Designing a nanobody against a Paenibacillus cofactor biosynthesis protein

The target is a dinitrogenase iron-molybdenum cofactor biosynthesis domain-containing protein from Paenibacillus, possibly just one domain of it. Its binding site combines a strand with neighbouring helices and loops.

Target sequence: MKIAFASNGGRTLDCHFGQCTAFAIFEFGEKGYRLLETRTLPVLQEETEECDKFQQRVDQIRDCTVLFVVKIGGDAVKKVLEAGIILLQSEQGSEIVPQLDQLRLMLKERPPLWLVKALNKGK

Starting nanobody, 124 residues: EVQLLESGGGEVQPGGSLRLSCAASGFTFSSYAMSWYRQAPGKQREWVSTISTDGSTSYAESVKGRFTISRDNAKNTLYLQMSSLRAEDTAVYYCARMVRLRVGGIIVLELDVWGQGTLVTVKP

Computed backbone of the complex, before any changes:
């Protein structure tokens, strides 16, 4: 499955979903994970409607089943969820690789239902 | 088995009213935030309203003042009272359960269960 991380720097969760300049995209599964690509987001003009900004960002990750963020506003949450993307909110400055390692541990021990469902969507 | 079943859709004239119901079963209804979503023909599904476990409500701007979300935890039922209906309110309306979990310092959010929908048609 594909996991998106809202990250400017590519190592930590360091930005608000609505303001991030990039998504780091990982392939994740039972055999591990790897970075697939970094999707750079264009800087949007102030005149762009806020709902259009969120929709454009969600459209960039529609092929992902999981999104990690540190901060996200309520309107953006609704857009992410209506796209069928599972939203994970971590603490500011959380490192991406430790989050992926935590997901691997959960998968090996007692995978929660949401993680099982996310992996099955990729089939 | 967790299930959501919408009802109460139908045809109405502009300015009319409908009350939608969503019967919930197979889970502790009072422990979950619940939402209404709608999908008009040829459009993507959009959020309408959410009611939290504490009774707090929120609404999409397009429906504020016209729609009221409520819940009856004793009857395991979610409601959407719609009034002053307009042609743009024509859509299939879905109820959905929101899951919020804490796992190792991570907060997980998803809409994990959806009903099959009930059609609301506002005649021109």

All structures and binding effects here come from computation rather than measurement. Residues are numbered sequentially along each chain, not by an antibody scheme. Each step is compared with the parent sequence, the best design up to that point.

Step 1. What does L109I, in the binder's CDR3 loop, do to binding?

Prediction: Predicted affinity increases. Binder Leu109 rests against target Leu87, and their backbones share a hydrogen bond. Isoleucine keeps both interactions and also reaches target Leu81. Its branch lies closer to the backbone, which probably suits this strand-like pairing and fits the hydrophobic surface better. L109I joins the parent sequence.

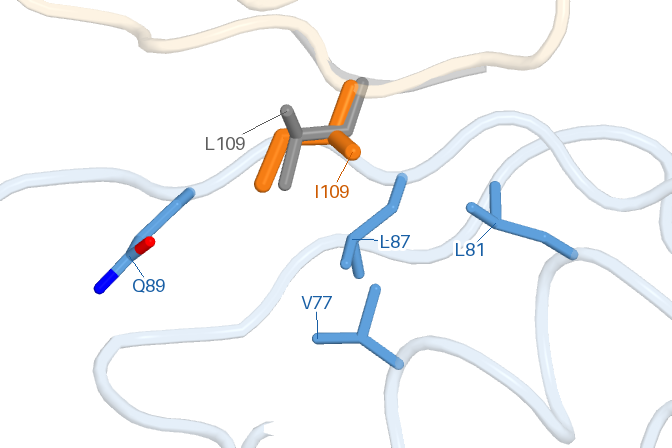
L109I beside target Val77, Leu81, Leu87 and Gln89, with the old side chain gray, the new one orange and target residues blue. The close-ups each come from a single predicted structure, whose polar contacts are dashed; some don't hold up in repeat predictions, and the text doesn't count them.

Step 2. How does the binder fare with T50D+V108T, in CDR2 and CDR3 respectively?

Prediction: The pair decreases predicted affinity and is dropped. Binder Thr50 only grazes target Lys78, while Val108 sits against the target's Leu88 and Trp114. The variant has no reliable modelled pose. Threonine may be unfavourable because it puts a hydroxyl against nonpolar side chains, but either substitution could be responsible.

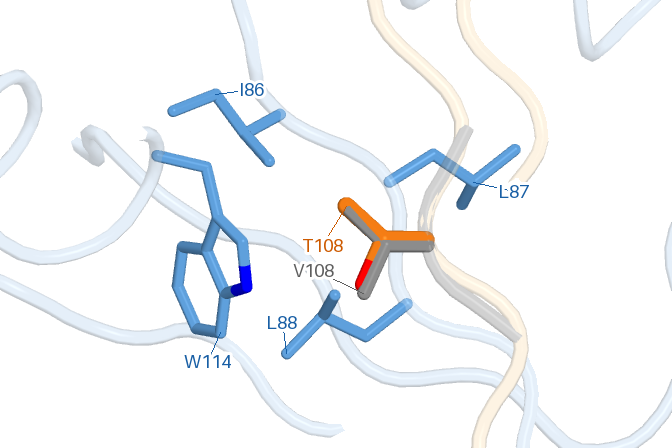
V108T with target Ile86, Leu87, Leu88 and Trp114.

Step 3. What follows when L111F puts an aromatic ring in CDR3?

Prediction: Predicted affinity decreases sharply, so leucine stays. Binder Leu111 lies against Leu81 on a target helix. The new complex cannot be modelled with confidence, though a rigid, wider ring plausibly fails to fit where leucine does.

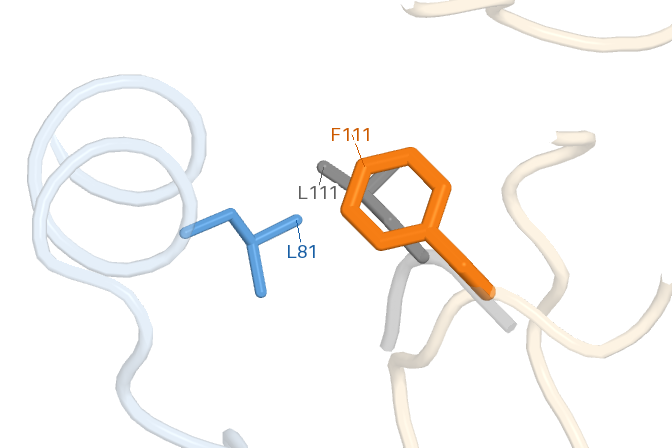
L111F next to target Leu81.

Step 4. How does an acidic side chain, L111D, compare at that position?

Prediction: There is a large decrease in predicted affinity, and the parent sequence stands. Aspartate's contacts are uncertain because the binder cannot be placed reliably. Replacing leucine probably sacrifices the hydrophobic contact with target Leu81 and brings a charge that is costly to remove from water.

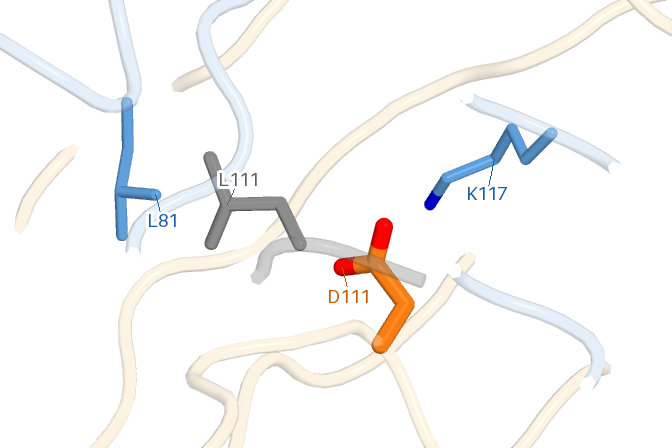
L111D with target Leu81 and Lys117.

Step 5. What is the effect of V108R, a long, positively charged side chain in CDR3?

Prediction: Predicted affinity decreases. Arginine retains valine's contacts with target Leu88 and Trp114 and adds Ile86, but the binder shifts. In its framework, Tyr37 and Trp47 lose their interactions with target Glu82, and Gln44 loses a hydrogen bond to target Arg62. Tyr37 now meets target Lys78, and Trp47 meets target Gly74 and Asp75. Accommodating arginine seems to cost more than these new contacts return, so Val108 remains.

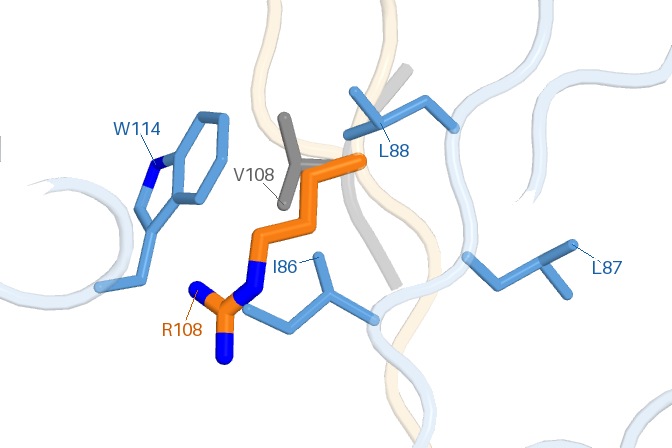
V108R among target Ile86, Leu87, Leu88 and Trp114.

Step 6. What happens when G105P restricts the CDR3 backbone?

Prediction: Predicted affinity is essentially unchanged. Binder Gly105 skims target Gln89, Ser90 and Glu91. Proline settles against Glu91, and binder Thr50 gains contact with target Lys78. The loop appears to tolerate the ring without profiting from the added contact, and the parent sequence keeps glycine.

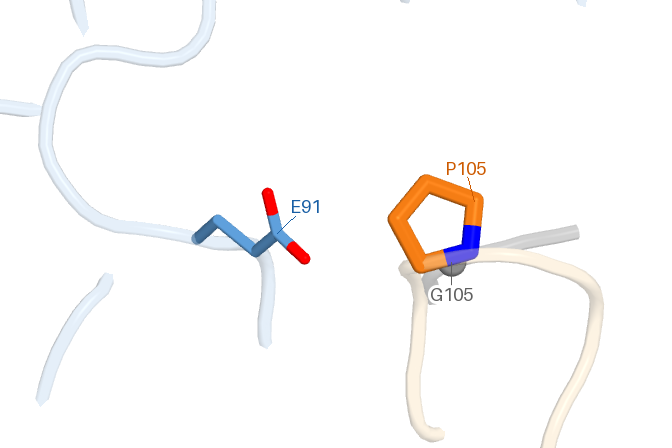
G105P beside target Glu91.

Step 7. Where does the CDR3 pair G104L+I109L leave the design?

Prediction: It decreases predicted affinity, and neither substitution is kept. Binder Gly104 makes a backbone hydrogen bond to target Gln102, and Ile109 touches target Leu81 and Leu87. No dependable pose shows what replaces these contacts. Undoing step 1 probably contributes, while the effect of losing glycine's flexibility cannot be separated out.

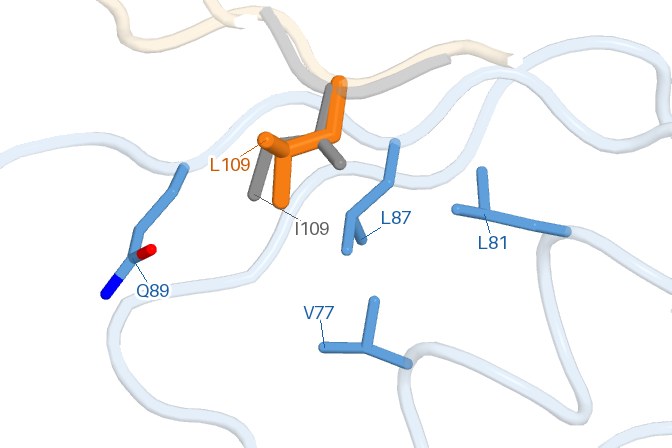
I109L with target Val77, Leu81, Leu87 and Gln89.

Step 8. What comes of S58T+I107P, which alters CDR2 and CDR3 together?

Prediction: Predicted affinity decreases steeply, and the pair is set aside. In the parent sequence, Ser58 hydrogen-bonds to target Lys78, and Ile107 pairs backbone to backbone with target Gln89. Proline lacks an amide hydrogen and fits poorly in strands, so it may disrupt that pairing. However, the variant's pose is uncertain, and a role for S58T cannot be excluded.

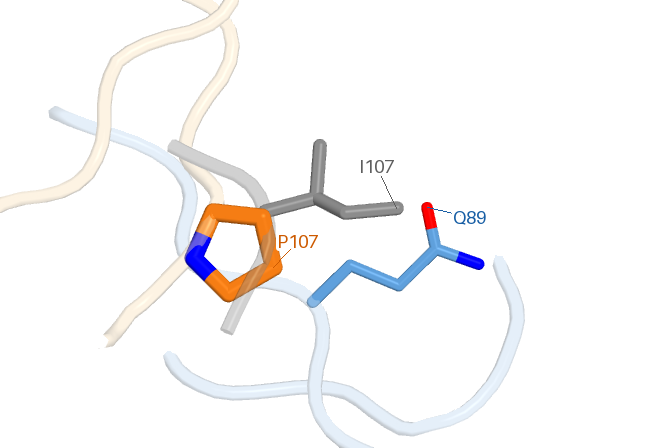
I107P near target Gln89, with the variant laid onto the earlier design's pose.

Step 9. How does I109F compare with the isoleucine now in CDR3?

Prediction: Phenylalanine decreases predicted affinity. Binder Ile109 combines contact with target Leu81 and Leu87 with a backbone hydrogen bond, whereas the variant cannot be confidently positioned. Leucine also ranks below isoleucine here, suggesting that shape matters beyond hydrophobicity alone. Ile109 is retained.

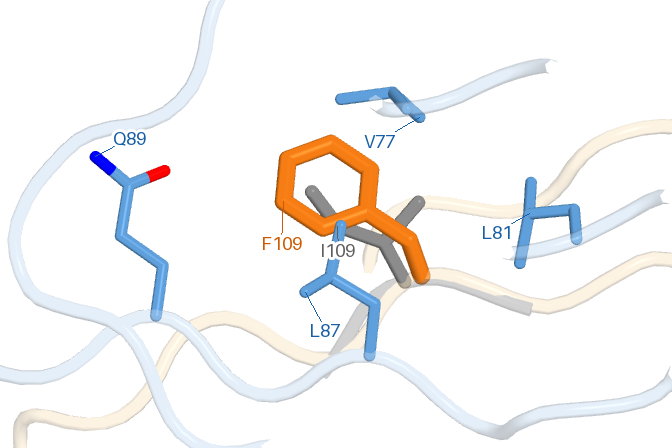
I109F alongside target Val77, Leu81, Leu87 and Gln89.

Step 10. What does S58D+I106W, in CDR2 and CDR3, do?

Prediction: Predicted affinity increases. Binder Ile106 touches only target Leu88. Tryptophan spreads across the target's Phe68, Leu88, Ser90, Gln99, Gln102, Leu103 and Met106 and hydrogen-bonds to Gln99. Its broad ring and polar NH seem suited to this partly hydrophobic surface between strand and helix.

Binder Asp58 replaces serine's hydrogen bond to target Lys78 with a salt bridge, although it lies near the like charge of target Asp75. Binder Asp112 also regains a backbone hydrogen bond to target Lys117 that is present in the starting design. This step alone cannot divide the credit, and both substitutions enter the parent sequence.

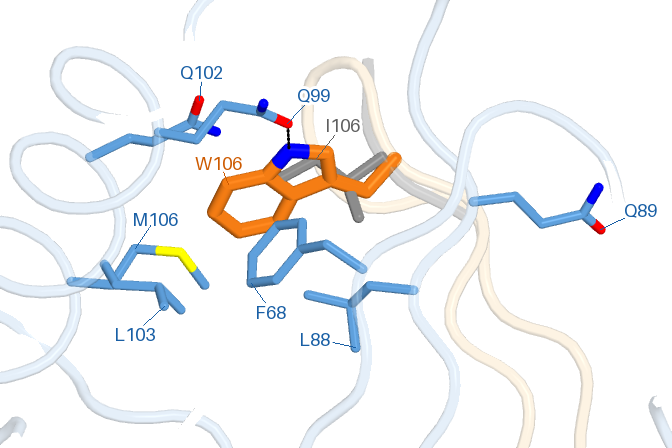
I106W among target Phe68, Leu88, Gln89, Gln99, Gln102, Leu103 and Met106.

Step 11. What happens with L111M, which exchanges one hydrophobic CDR3 residue for another?

Prediction: A decrease in predicted affinity leaves Leu111 in place. Both side chains lie against target Leu81, so the contacts do not explain the difference. Unbranched methionine may fit less snugly or give up more freedom on binding.

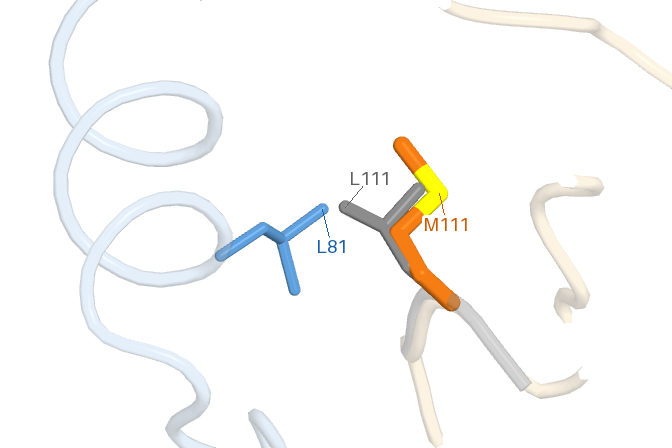
L111M next to target Leu81.

Step 12. How does the design respond to D112Y, near the end of CDR3?

Prediction: Predicted affinity decreases greatly, and aspartate is kept. Binder Asp112 has a backbone hydrogen bond to target Lys117, whereas tyrosine hardly reaches that residue. A single backbone bond is a thin explanation for so large an effect. Aspartate may also help the loop hold its shape.

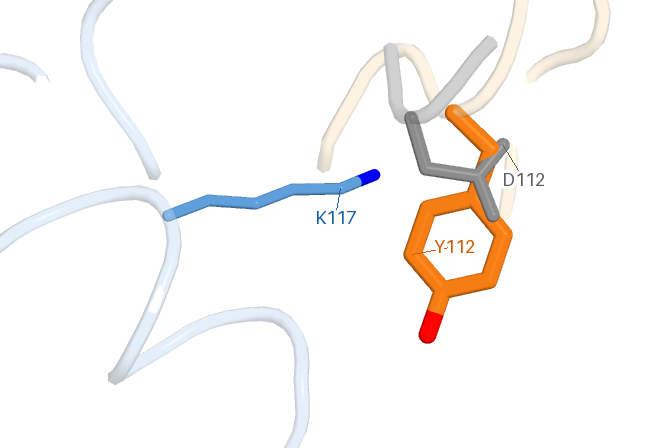
D112Y beside target Lys117.

Step 13. What if W106I restores the earlier CDR3 residue while binder Asp58 stays?

Prediction: The reversal decreases predicted affinity. Isoleucine contacts only target Leu88, giving up tryptophan's broad footprint and its hydrogen bond to target Gln99. The bond from binder Asp112 to target Lys117 also disappears. This comparison isolates a benefit from Trp106, which stays, but leaves the value of Asp58 unsettled.

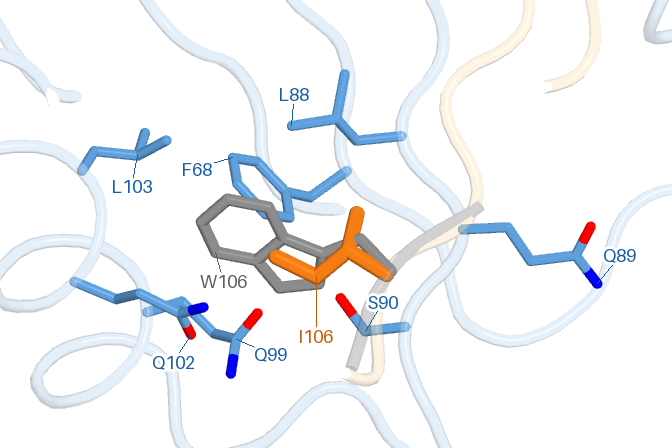
W106I with target Phe68, Leu88, Gln89, Ser90, Gln99, Gln102 and Leu103.

Step 14. What results when E110M removes a charge from CDR3?

Prediction: Predicted affinity increases, and E110M is carried forward. Binder Glu110 forms a salt bridge with target Lys117 in the starting design, but in the current parent sequence it simply rests on target Ile86. Methionine keeps that contact and adds target Trp114, probably matching these nonpolar neighbours better than a carboxylate does. Binder Asp112 loses its backbone hydrogen bond to Lys117, which suggests that this bond alone does not account for step 12.

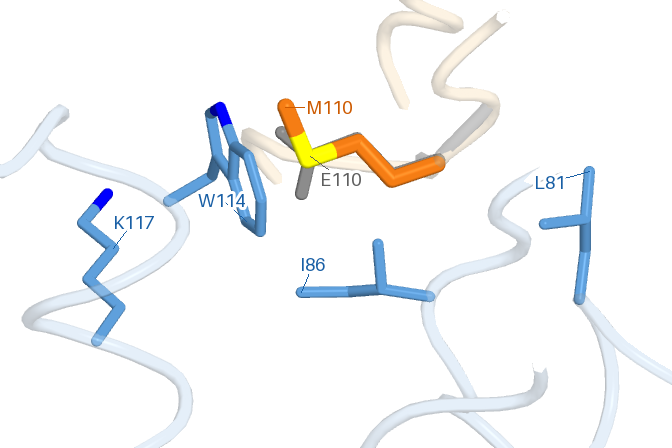
E110M among target Leu81, Ile86, Trp114 and Lys117.

Step 15. How does V108F, a larger hydrophobic residue in CDR3, affect binding?

Prediction: Predicted affinity decreases, so valine is retained. Phenylalanine preserves the contacts with target Leu88 and Trp114 and extends to Leu115, which leaves no obvious cause for the loss. Taken with the arginine and threonine variants, the result suggests that this position prefers something both small and nonpolar.

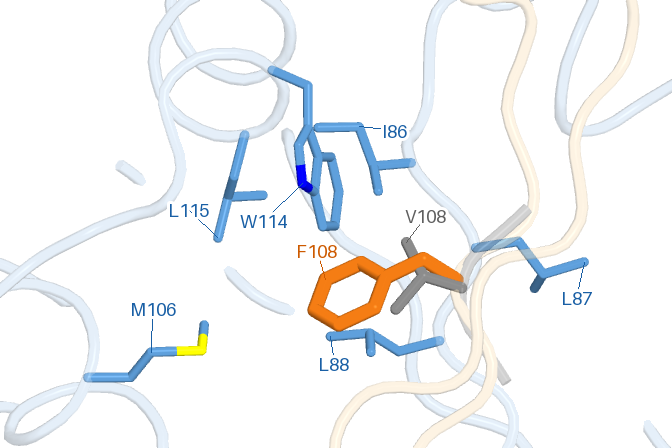
V108F with target Ile86, Leu87, Leu88, Met106, Trp114 and Leu115.

Step 16. What does L111G, which removes a CDR3 side chain, do to binding?

Prediction: It brings a large decrease in predicted affinity and is not adopted. Glycine loses leucine's contact with target Leu81 and finds no stable replacement. Binder Gln44 loses its hydrogen bond to target Arg62, and binder Trp47 loses its interactions with target Lys78 and Glu82. A new hydrogen bond from binder Tyr37 to the Leu81 backbone and a contact between binder Ile109 and target Val77 apparently fail to compensate. Leu111 may therefore help seat the framework as well.

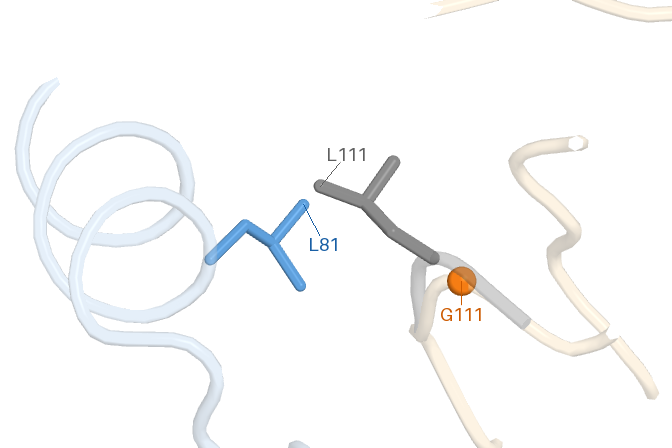
L111G next to target Leu81.

The best design in the series carries S58D+I106W+I109's founding substitution, L109I, together with E110M. Its predicted affinity is far above that of the start, and its interface is modelled with moderate confidence.

Final sequence: EVQLLESGGGEVQPGGSLRLSCAASGFTFSSYAMSWYRQAPGKQREWVSTISTDGSTDYAESVKGRFTISRDNAKNTLYLQMSSLRAEDTAVYYCARMVRLRVGGWIVIMLDVWGQGTLVTVKP

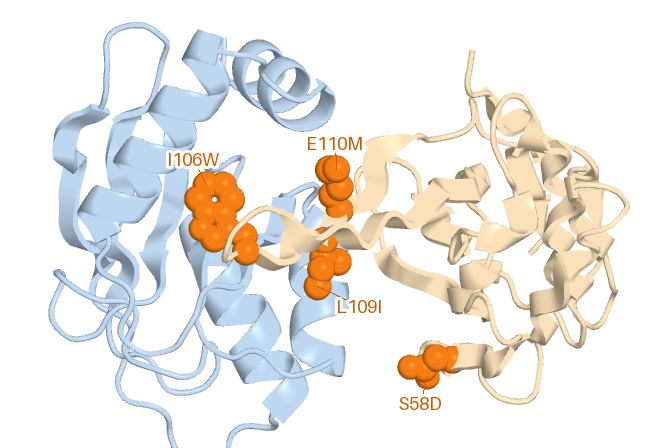
The whole final complex, with the target pale blue, the binder pale orange and the side chains changed by S58D+I106W+L109I+E110M as orange spheres.

For this target, the predictions favour a CDR3 that runs along the target strand, pairing the backbones of binder Ile107 and Ile109 with target Gln89 and Leu87, and that presents hydrophobic side chains of particular shapes. Binder position 106 suits tryptophan, which covers the surface around target Phe68, Leu88 and Leu103. Position 108 suits a compact valine against target Leu88 and Trp114, and 109 an isoleucine against target Leu81 and Leu87. Position 110 suits methionine beside target Ile86 and Trp114, and 111 leucine against target Leu81.

Around this core, binder Val103 touches target Met106, while framework Tyr37, Gln44 and Trp47 together engage target Arg62, Lys78 and Glu82. Binder Asp58 pairs with Lys78, though its separate benefit is untested. The predictions argue against bulk or charge at binder position 108, phenylalanine at 109, any of the tested replacements for Leu111, tyrosine at 112 and, less certainly, proline at 107.